# Designing a minibinder for an antibiotic biosynthesis monooxygenase

The surface the binder covers on this antibiotic biosynthesis monooxygenase from Actinomycetes is mostly β-strand, with a helix alongside, and mixes charged side chains with hydrophobic ones.

Target sequence: MQTSMRVRGQLVCRTPEELATVLEALPLHAELTRKEPGCVSFEVSRTEDPYVFDVDEVFVDASAYELHRQRLAASEWGRRTAGVERRYAVEESTHTDG

Starting binder, 76 residues: SKYYLFNLFDENDKLVMQFPPIESKSKKLKIILNNEEYEVTYDYKKVSKSKERVPVTFTKKDGTTKEYYFQKKLVN

Folding the sequences together gives this model.
């Protein structure tokens, strides 16, 4: 039994400074996340609101997701964007090997 | 093409989140909002069939709860 983790939602900047920080730091954060062994996909894209980003991330299981959260918390991205509002739904899905 | 989104409203009818439909077979749903993590329990069938906002309970780690409201929105 496999249980994947999917994170969908929005990263919401409230100030021009937060937006500038996200735009500057996101490329490296995305690169490092996609290199994590348990990361299936990682997408962050602009929306019609220039201050809001759509987030869609998939990890192979709960352990992979937790490792990602630990790396994120210790990272430059985590430190620089700690105050940026996150509105995420974290969904755990069970898959049957078929 | 057509698809559904779920709108999440607070007690003051303010739109707080918008996200794609959650699979009815999902075992657990967690929400991260305002740097807080909540466990959420809801009736997917009721949310899917309702014309109005459906109350849902968000539970923090310390056991305190807050009510929000789901409403399904069709997007063309």
């Amino acid at each position: 039994m496999q249980t994947s983790m999917r994170v969908r939602g929005q990263l919401v900047c409230r100030t021009p400074e937060e937006l500038a920080t996200v735009l500057e730091a996101l490329p490296l954060h995305a690169e490092l996340t996609r290199k994590e062994p348990g990361c299936v996909s990682f997408e962050v894209s602009r929306t019609e609101d220039p201050y809001v980003f759509d987030v869609d991330e998939v990890f192979v299981d709960a352990s992979a997701y937790e490792l990602h959260r630990q790396r994120l918390a210790a990272s430059e991205w985590g430190r620089r964007t700690a105050g940026v509002e996150r509105r995420y739904a974290v969904e755990e899905s069970t898959h049957t090997d078929g | 093409s057509k698809y559904y989104l779920f709108n999440l409203f607070d007690e003051n009818d303010k739109l707080v989140m918008q996200f794609p439909p959650i699979e009815s077979k999902s075992k657990k749903l967690k929400i991260i909002l305002n740097n807080e993590e909540y466990e959420v329990t809801y009736d997917y069938k009721k949310v899917s069939k309702s014309k109005e906002r459906v109350p849902v309970t968000f539970t923090k780690k310390d056991g305190t709860t807050k009510e929000y409201y789901f409403q399904k929105k069709l997007v063309n």

Every complex described here is a computed model, and every outcome a prediction rather than a measurement. Each candidate is built on and compared with the current lead, the best design so far. Residues belong to the binder unless marked as the target's.

## L29I+E37W

Problem: How does the starting design respond to L29I in strand 3 with E37W in strand 4?

Solution: The pair is predicted to be strongly deleterious. Originally, L29 grazes target A89 and V90, and E37 forms a salt bridge with target R69. The candidate has no reliable docking arrangement. Tryptophan cannot supply that charge pairing, but this comparison does not separate the replacements.

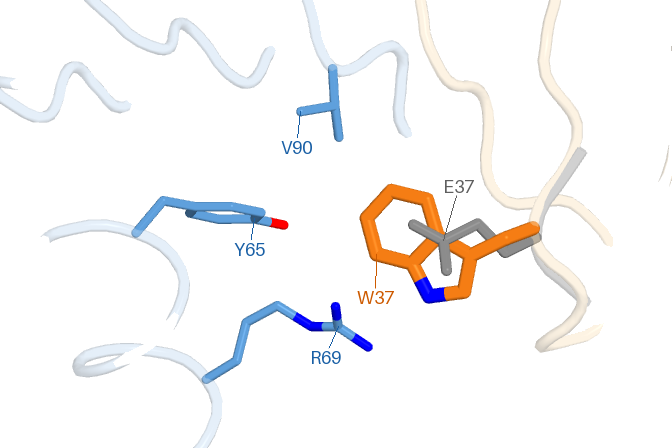
E37W near target Y65, R69 and V90, with the old side chain gray, the new one orange and target residues blue. These views use one predicted model apiece and draw its polar contacts as dashes; the text goes by what most predictions agree on, which may be fewer bonds.

## I22L

Problem: What does the loop replacement I22L do?

Solution: It gives a better predicted binder, which becomes the current lead. Leucine rests against target E91 as isoleucine does, while I32 loses its packing with target V90. These contacts do not explain the gain.

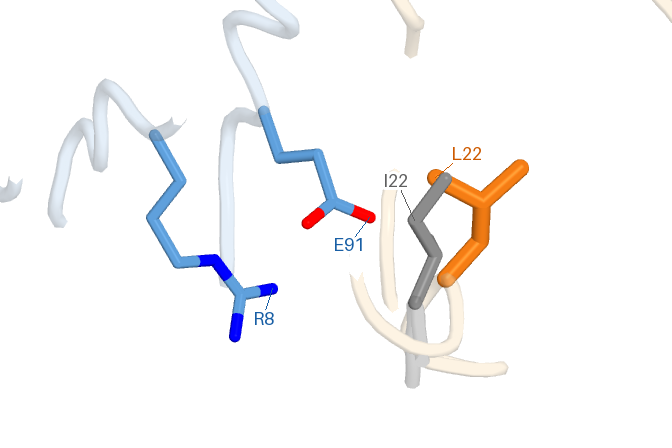
I22L beside target R8 and E91.

## M17L+K27G

Problem: What follows from M17L in strand 2 together with K27G in a loop?

Solution: The candidate is a far poorer predicted binder. In the current lead, M17 lies against target R87, Y88 and A89, and K27 shares a backbone hydrogen bond with target E92. Afterward, the binder's placement is uncertain. Branched leucine may fit less well than flexible methionine, or glycine may loosen the loop.

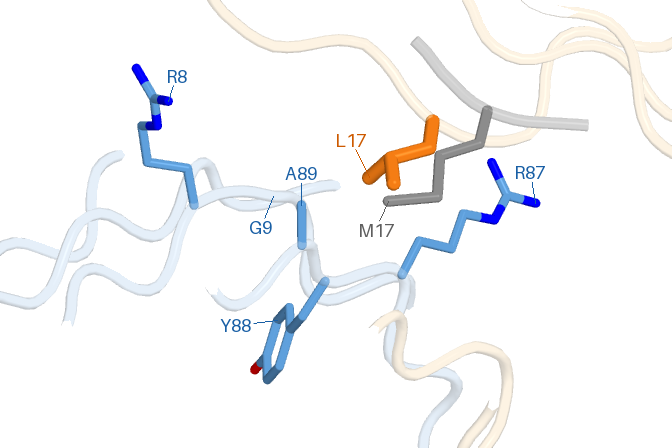
M17L among target R8, G9, R87, Y88 and A89.

## V16I+K27P

Problem: How does V16I in strand 2 fare alongside K27P?

Solution: The combination is predicted to be deleterious. Either residue at position 16 only brushes target R87. Proline, lacking an amide hydrogen, makes no lasting contact where K27 bonds to target E92. E23 gains a salt bridge to target R8, while M17 leaves target A89. Proline may distort the loop, though its effect is not isolated.

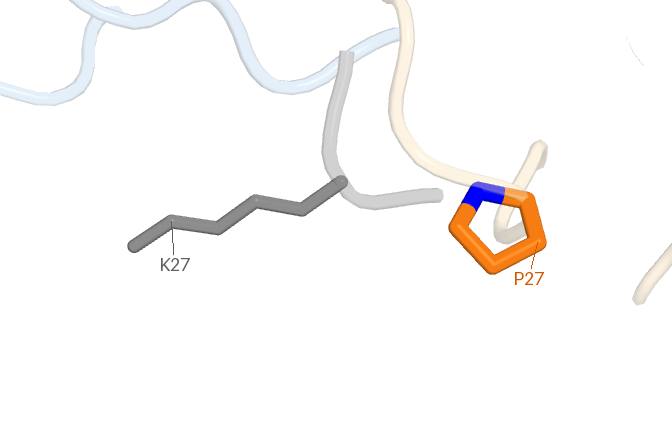
K27P, with the old binder superimposed on the new pose.

## E37W

Problem: What happens with E37W alone?

Solution: It is predicted to be strongly deleterious. Tryptophan trades the salt bridge with target R69 for packing against target Y65 and V90. The added hydrophobic contact apparently cannot make up for the lost charge pairing.

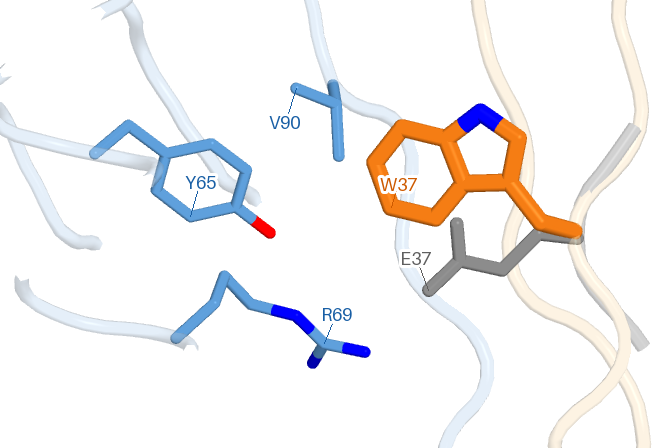
E37W with target Y65, R69 and V90.

## L15E

Problem: What is the effect of placing an acid in a loop through L15E?

Solution: The result is a poorer predicted binder. Neither side chain holds a contact with the target, and L29 gains packing against target E91, so the interface offers no clear cause.

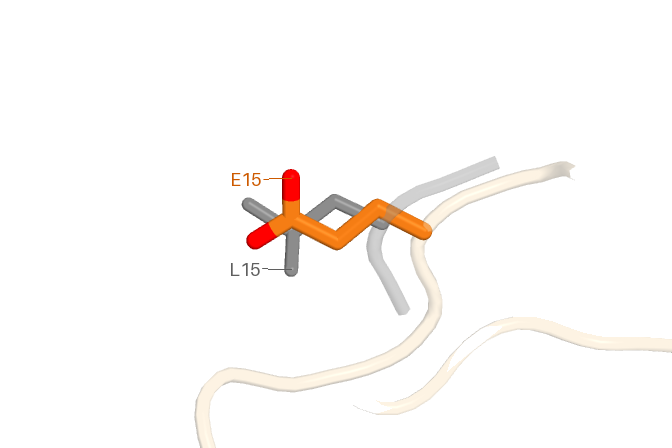
L15E, with no target residue near enough to show.

## I32L+L33F

Problem: How does strand 3 respond to I32L+L33F?

Solution: This candidate is a much poorer predicted binder. I32 packs against target Y88 and pairs with its backbone, while L33 skims target R86 and R87. With both replaced, no dependable pose emerges. Losing isoleucine's strand-favoring β-branch or adding phenylalanine's bulk could be responsible.

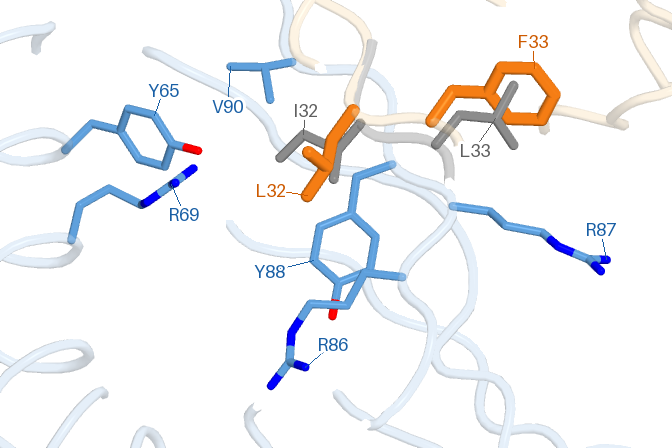
I32L+L33F near target Y65, R69, R86, R87, Y88 and V90.

## I31N

Problem: What comes of I31N, also in strand 3?

Solution: The replacement is predicted to be highly deleterious. Isoleucine sits against target A89, whereas the asparagine variant cannot be placed with confidence. A polar amide is probably a poor partner for alanine's methyl group.

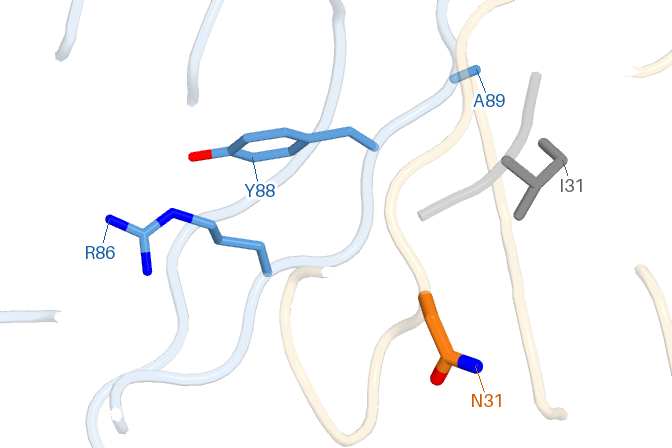
I31N laid onto the earlier design's pose, near target R86, Y88 and A89.

## P20D+P21R

Problem: What if adjacent loop prolines become charged through P20D+P21R?

Solution: The pair is predicted to be deleterious. At target R8, a salt bridge from D20 replaces proline packing, and a hydrogen bond from the R21 backbone replaces a glancing touch. K30 and L33 gain packing against target V90 and R87, respectively. However, L22 leaves target E91, and K14 approaches the similarly positive target R87. Those costs, or a floppier loop, may outweigh the gains.

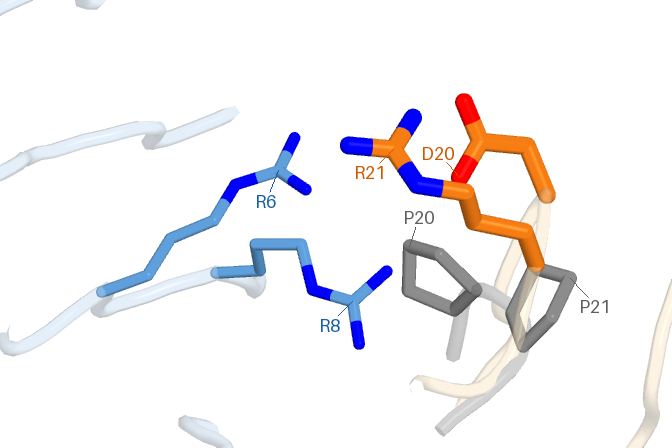
P20D+P21R beside target R6 and R8.

## K27R

Problem: How does K27R, which keeps the positive charge, compare?

Solution: It is predicted to be neutral, and the current lead stands. The backbone hydrogen bond to target E92 disappears with no stable contact in its place, suggesting that this bond is dispensable.

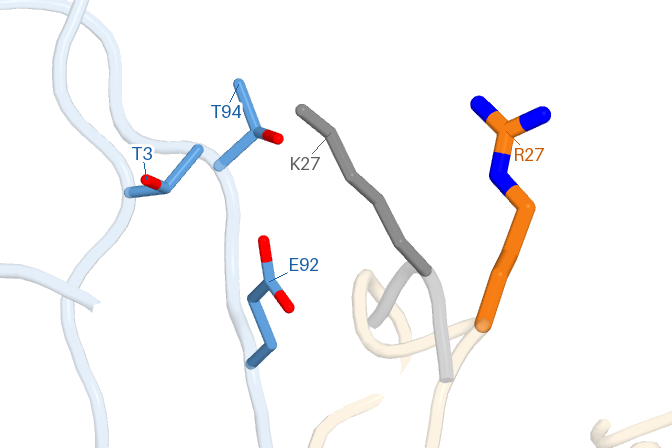
K27R near target T3, E92 and T94.

## L33A

Problem: What does shortening a strand 3 side chain with L33A do?

Solution: It yields a far poorer predicted binder. Leucine only grazes target R86 and R87, yet with alanine there is no convincing bound arrangement. Leucine may support the binder's own structure, since its faint target contacts hardly explain the loss.

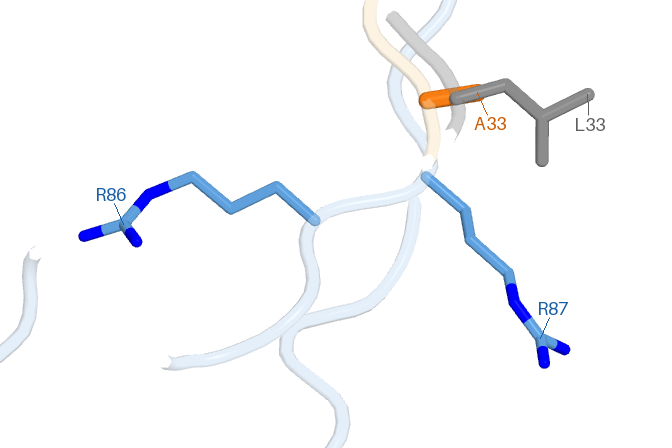
L33A beside target R86 and R87.

## L8V

Problem: How does L8V in strand 1 fare?

Solution: It is predicted to be beneficial and joins I22L in the current lead. Neither residue steadily touches the target, and M17 loses its packing with target A89. The contacts leave the gain unexplained, though valine's preference for strands might help.

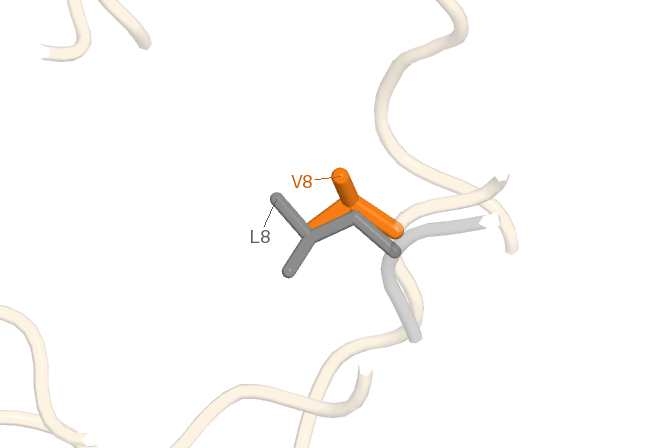
L8V, with no target residue within drawing range.

## E37L

Problem: What happens when E37L puts an aliphatic side chain in strand 4?

Solution: The candidate is a poorer predicted binder. The salt bridge to target R69 goes, and leucine finds no lasting partner. The V16 backbone gains a hydrogen bond to target R87, and K30 no longer sits near the like charge of target R69, but these seem insufficient. As with tryptophan, the missing acid is the likely cause.

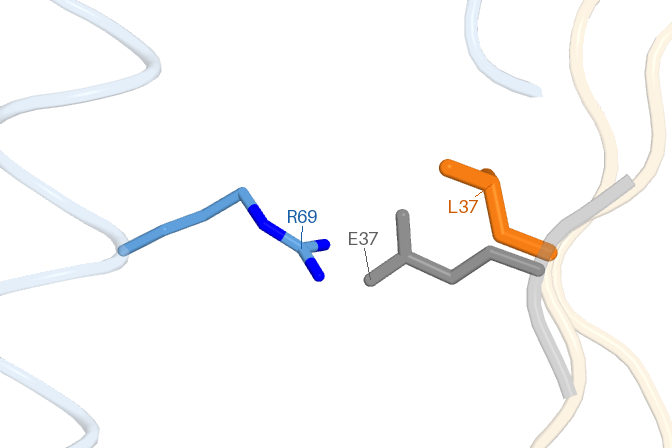
E37L next to target R69.

## L74I

Problem: What is the outcome of L74I in strand 6?

Solution: It is predicted to be neutral and is not carried forward. Neither isomer keeps contact with the target, consistent with a conservative change outside the interface.

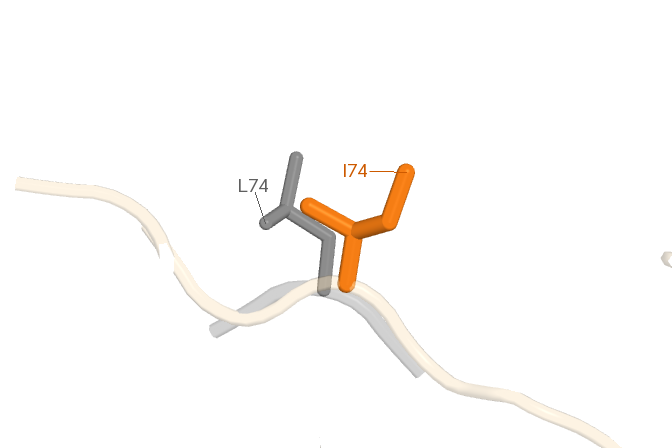
L74I, with no target residue close enough to appear.

## F19Y

Problem: What does adding a hydroxyl through F19Y do in strand 2?

Solution: It is predicted to be strongly deleterious. The ring still meets target A89, but I31 loses its own packing there, while E23 gains a salt bridge to target R6. The hydroxyl may disturb the close hydrophobic fit around the target's alanine.

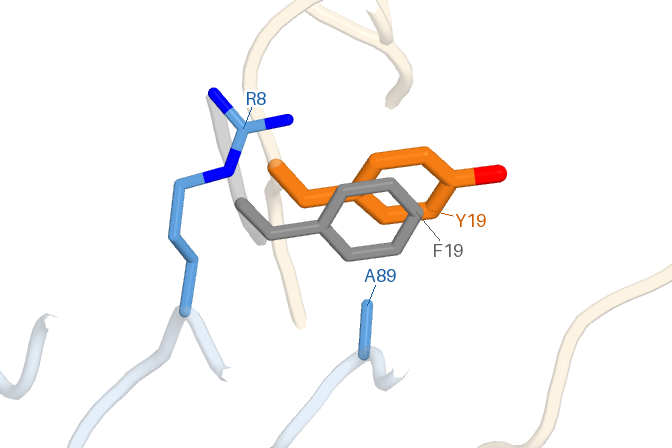
F19Y near target R8 and A89.

## L33Y

Problem: How does the aromatic replacement L33Y compare with the current lead?

Solution: It makes a poorer predicted binder. Tyrosine turns a light touch on target R87 into packing, and the N34 backbone gains a hydrogen bond to target E85. These additions do not explain the decline; leucine may simply fit the binder better.

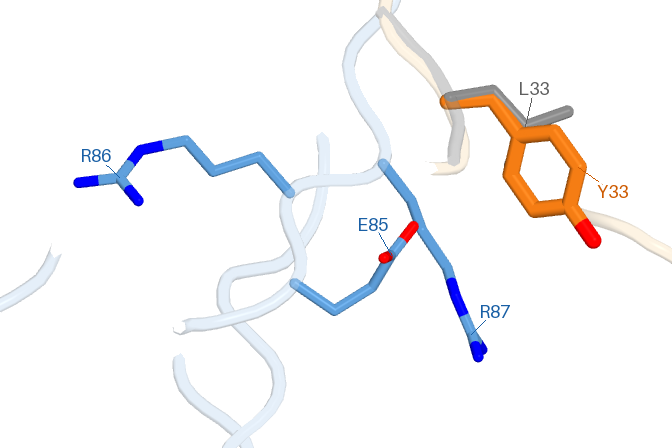
L33Y alongside target E85, R86 and R87.

## N7E+E39N

Problem: What results from N7E in strand 1 with E39N in strand 4?

Solution: The pair is predicted to be beneficial, and both enter the current lead. Neither position has a persistent target contact before or after. Relocating a negative charge may help indirectly, but the contacts give no reason, and neither replacement can be credited alone.

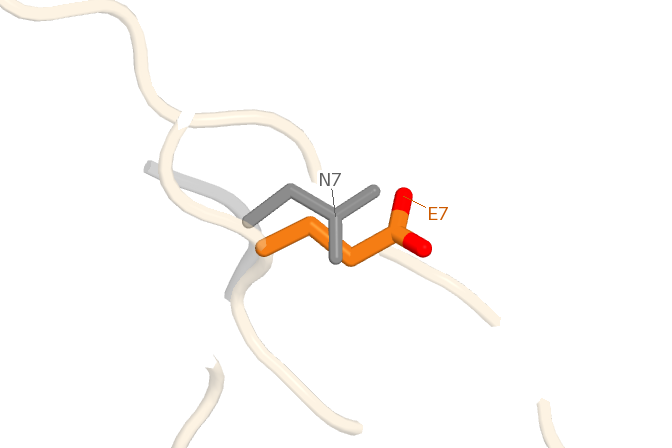
N7E, with no target residue near enough to draw.

## I31V+I32Y

Problem: What does I31V+I32Y do in strand 3?

Solution: It is predicted to be deleterious. Packing against target A89 fades to a graze with the smaller V31. Y32 retains the backbone bond and packing with target Y88, reaches target V90 and hydrogen-bonds to target R69, which loses both its E37 salt bridge and its unfavorable closeness to K30.

Elsewhere, Q18 meets target Q10, S24 hydrogen-bonds to target E91, and the backbone bond to target R8 shifts from P20 to P21. The lost packing and salt bridge plausibly matter more than the additions.

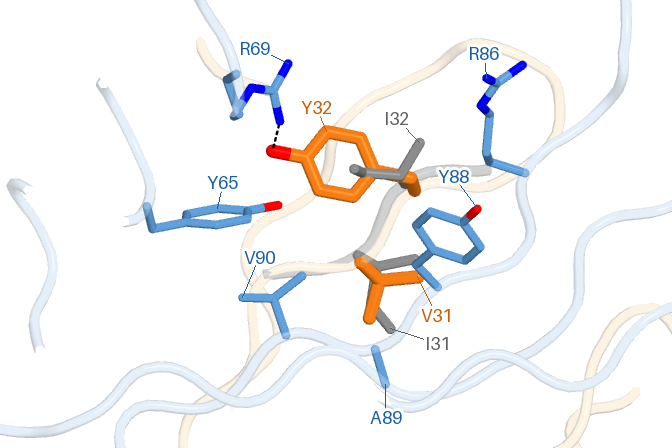
I31V+I32Y among target Y65, R69, R86, Y88, A89 and V90.

## The resulting design

The best design carries N7E+L8V+I22L+E39N and is a far better predicted binder than the start, with a confidently modelled interface.

Final sequence: SKYYLFEVFDENDKLVMQFPPLESKSKKLKIILNNEEYNVTYDYKKVSKSKERVPVTFTKKDGTTKEYYFQKKLVN

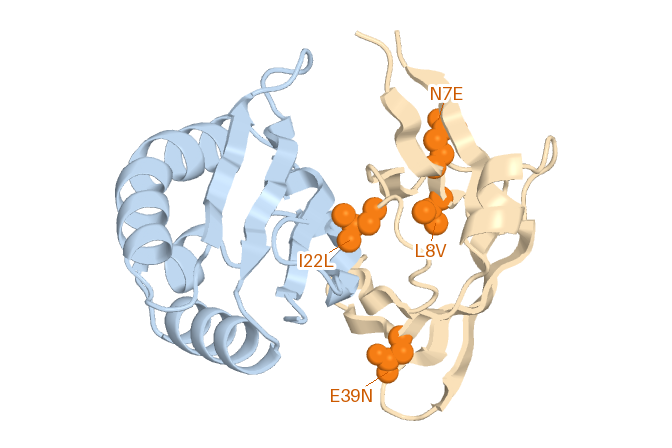
The final complex, with the target pale blue, the binder pale orange and side chains that differ from the start as orange spheres.

## What does this target want from a binder?

The predictions favor a binder strand paired with the target's, with the K30 and I32 backbones bonded to target V90 and Y88. Around it they favor nonpolar side chains: F19 and I31 against target A89, which L29 also covers, and M17 against target R87 and Y88. Position 37 does best with an acid facing target R69. Leucine is preferred at position 22, against target E91, and at position 33, despite its scant contact. Backbone hydrogen bonds from V16 to target R87 and from P20 to target R8 complete the modelled interface.

The predictions disfavor polar groups beside target A89, hydrophobic replacements for E37, and small or aromatic residues at position 33. Adding glycine or proline at position 27, or removing the prolines at 20 and 21, also looks risky, though only paired replacements test this. Extra contacts often accompany poorer predicted binding, whereas most of the retained replacements lie outside the interface.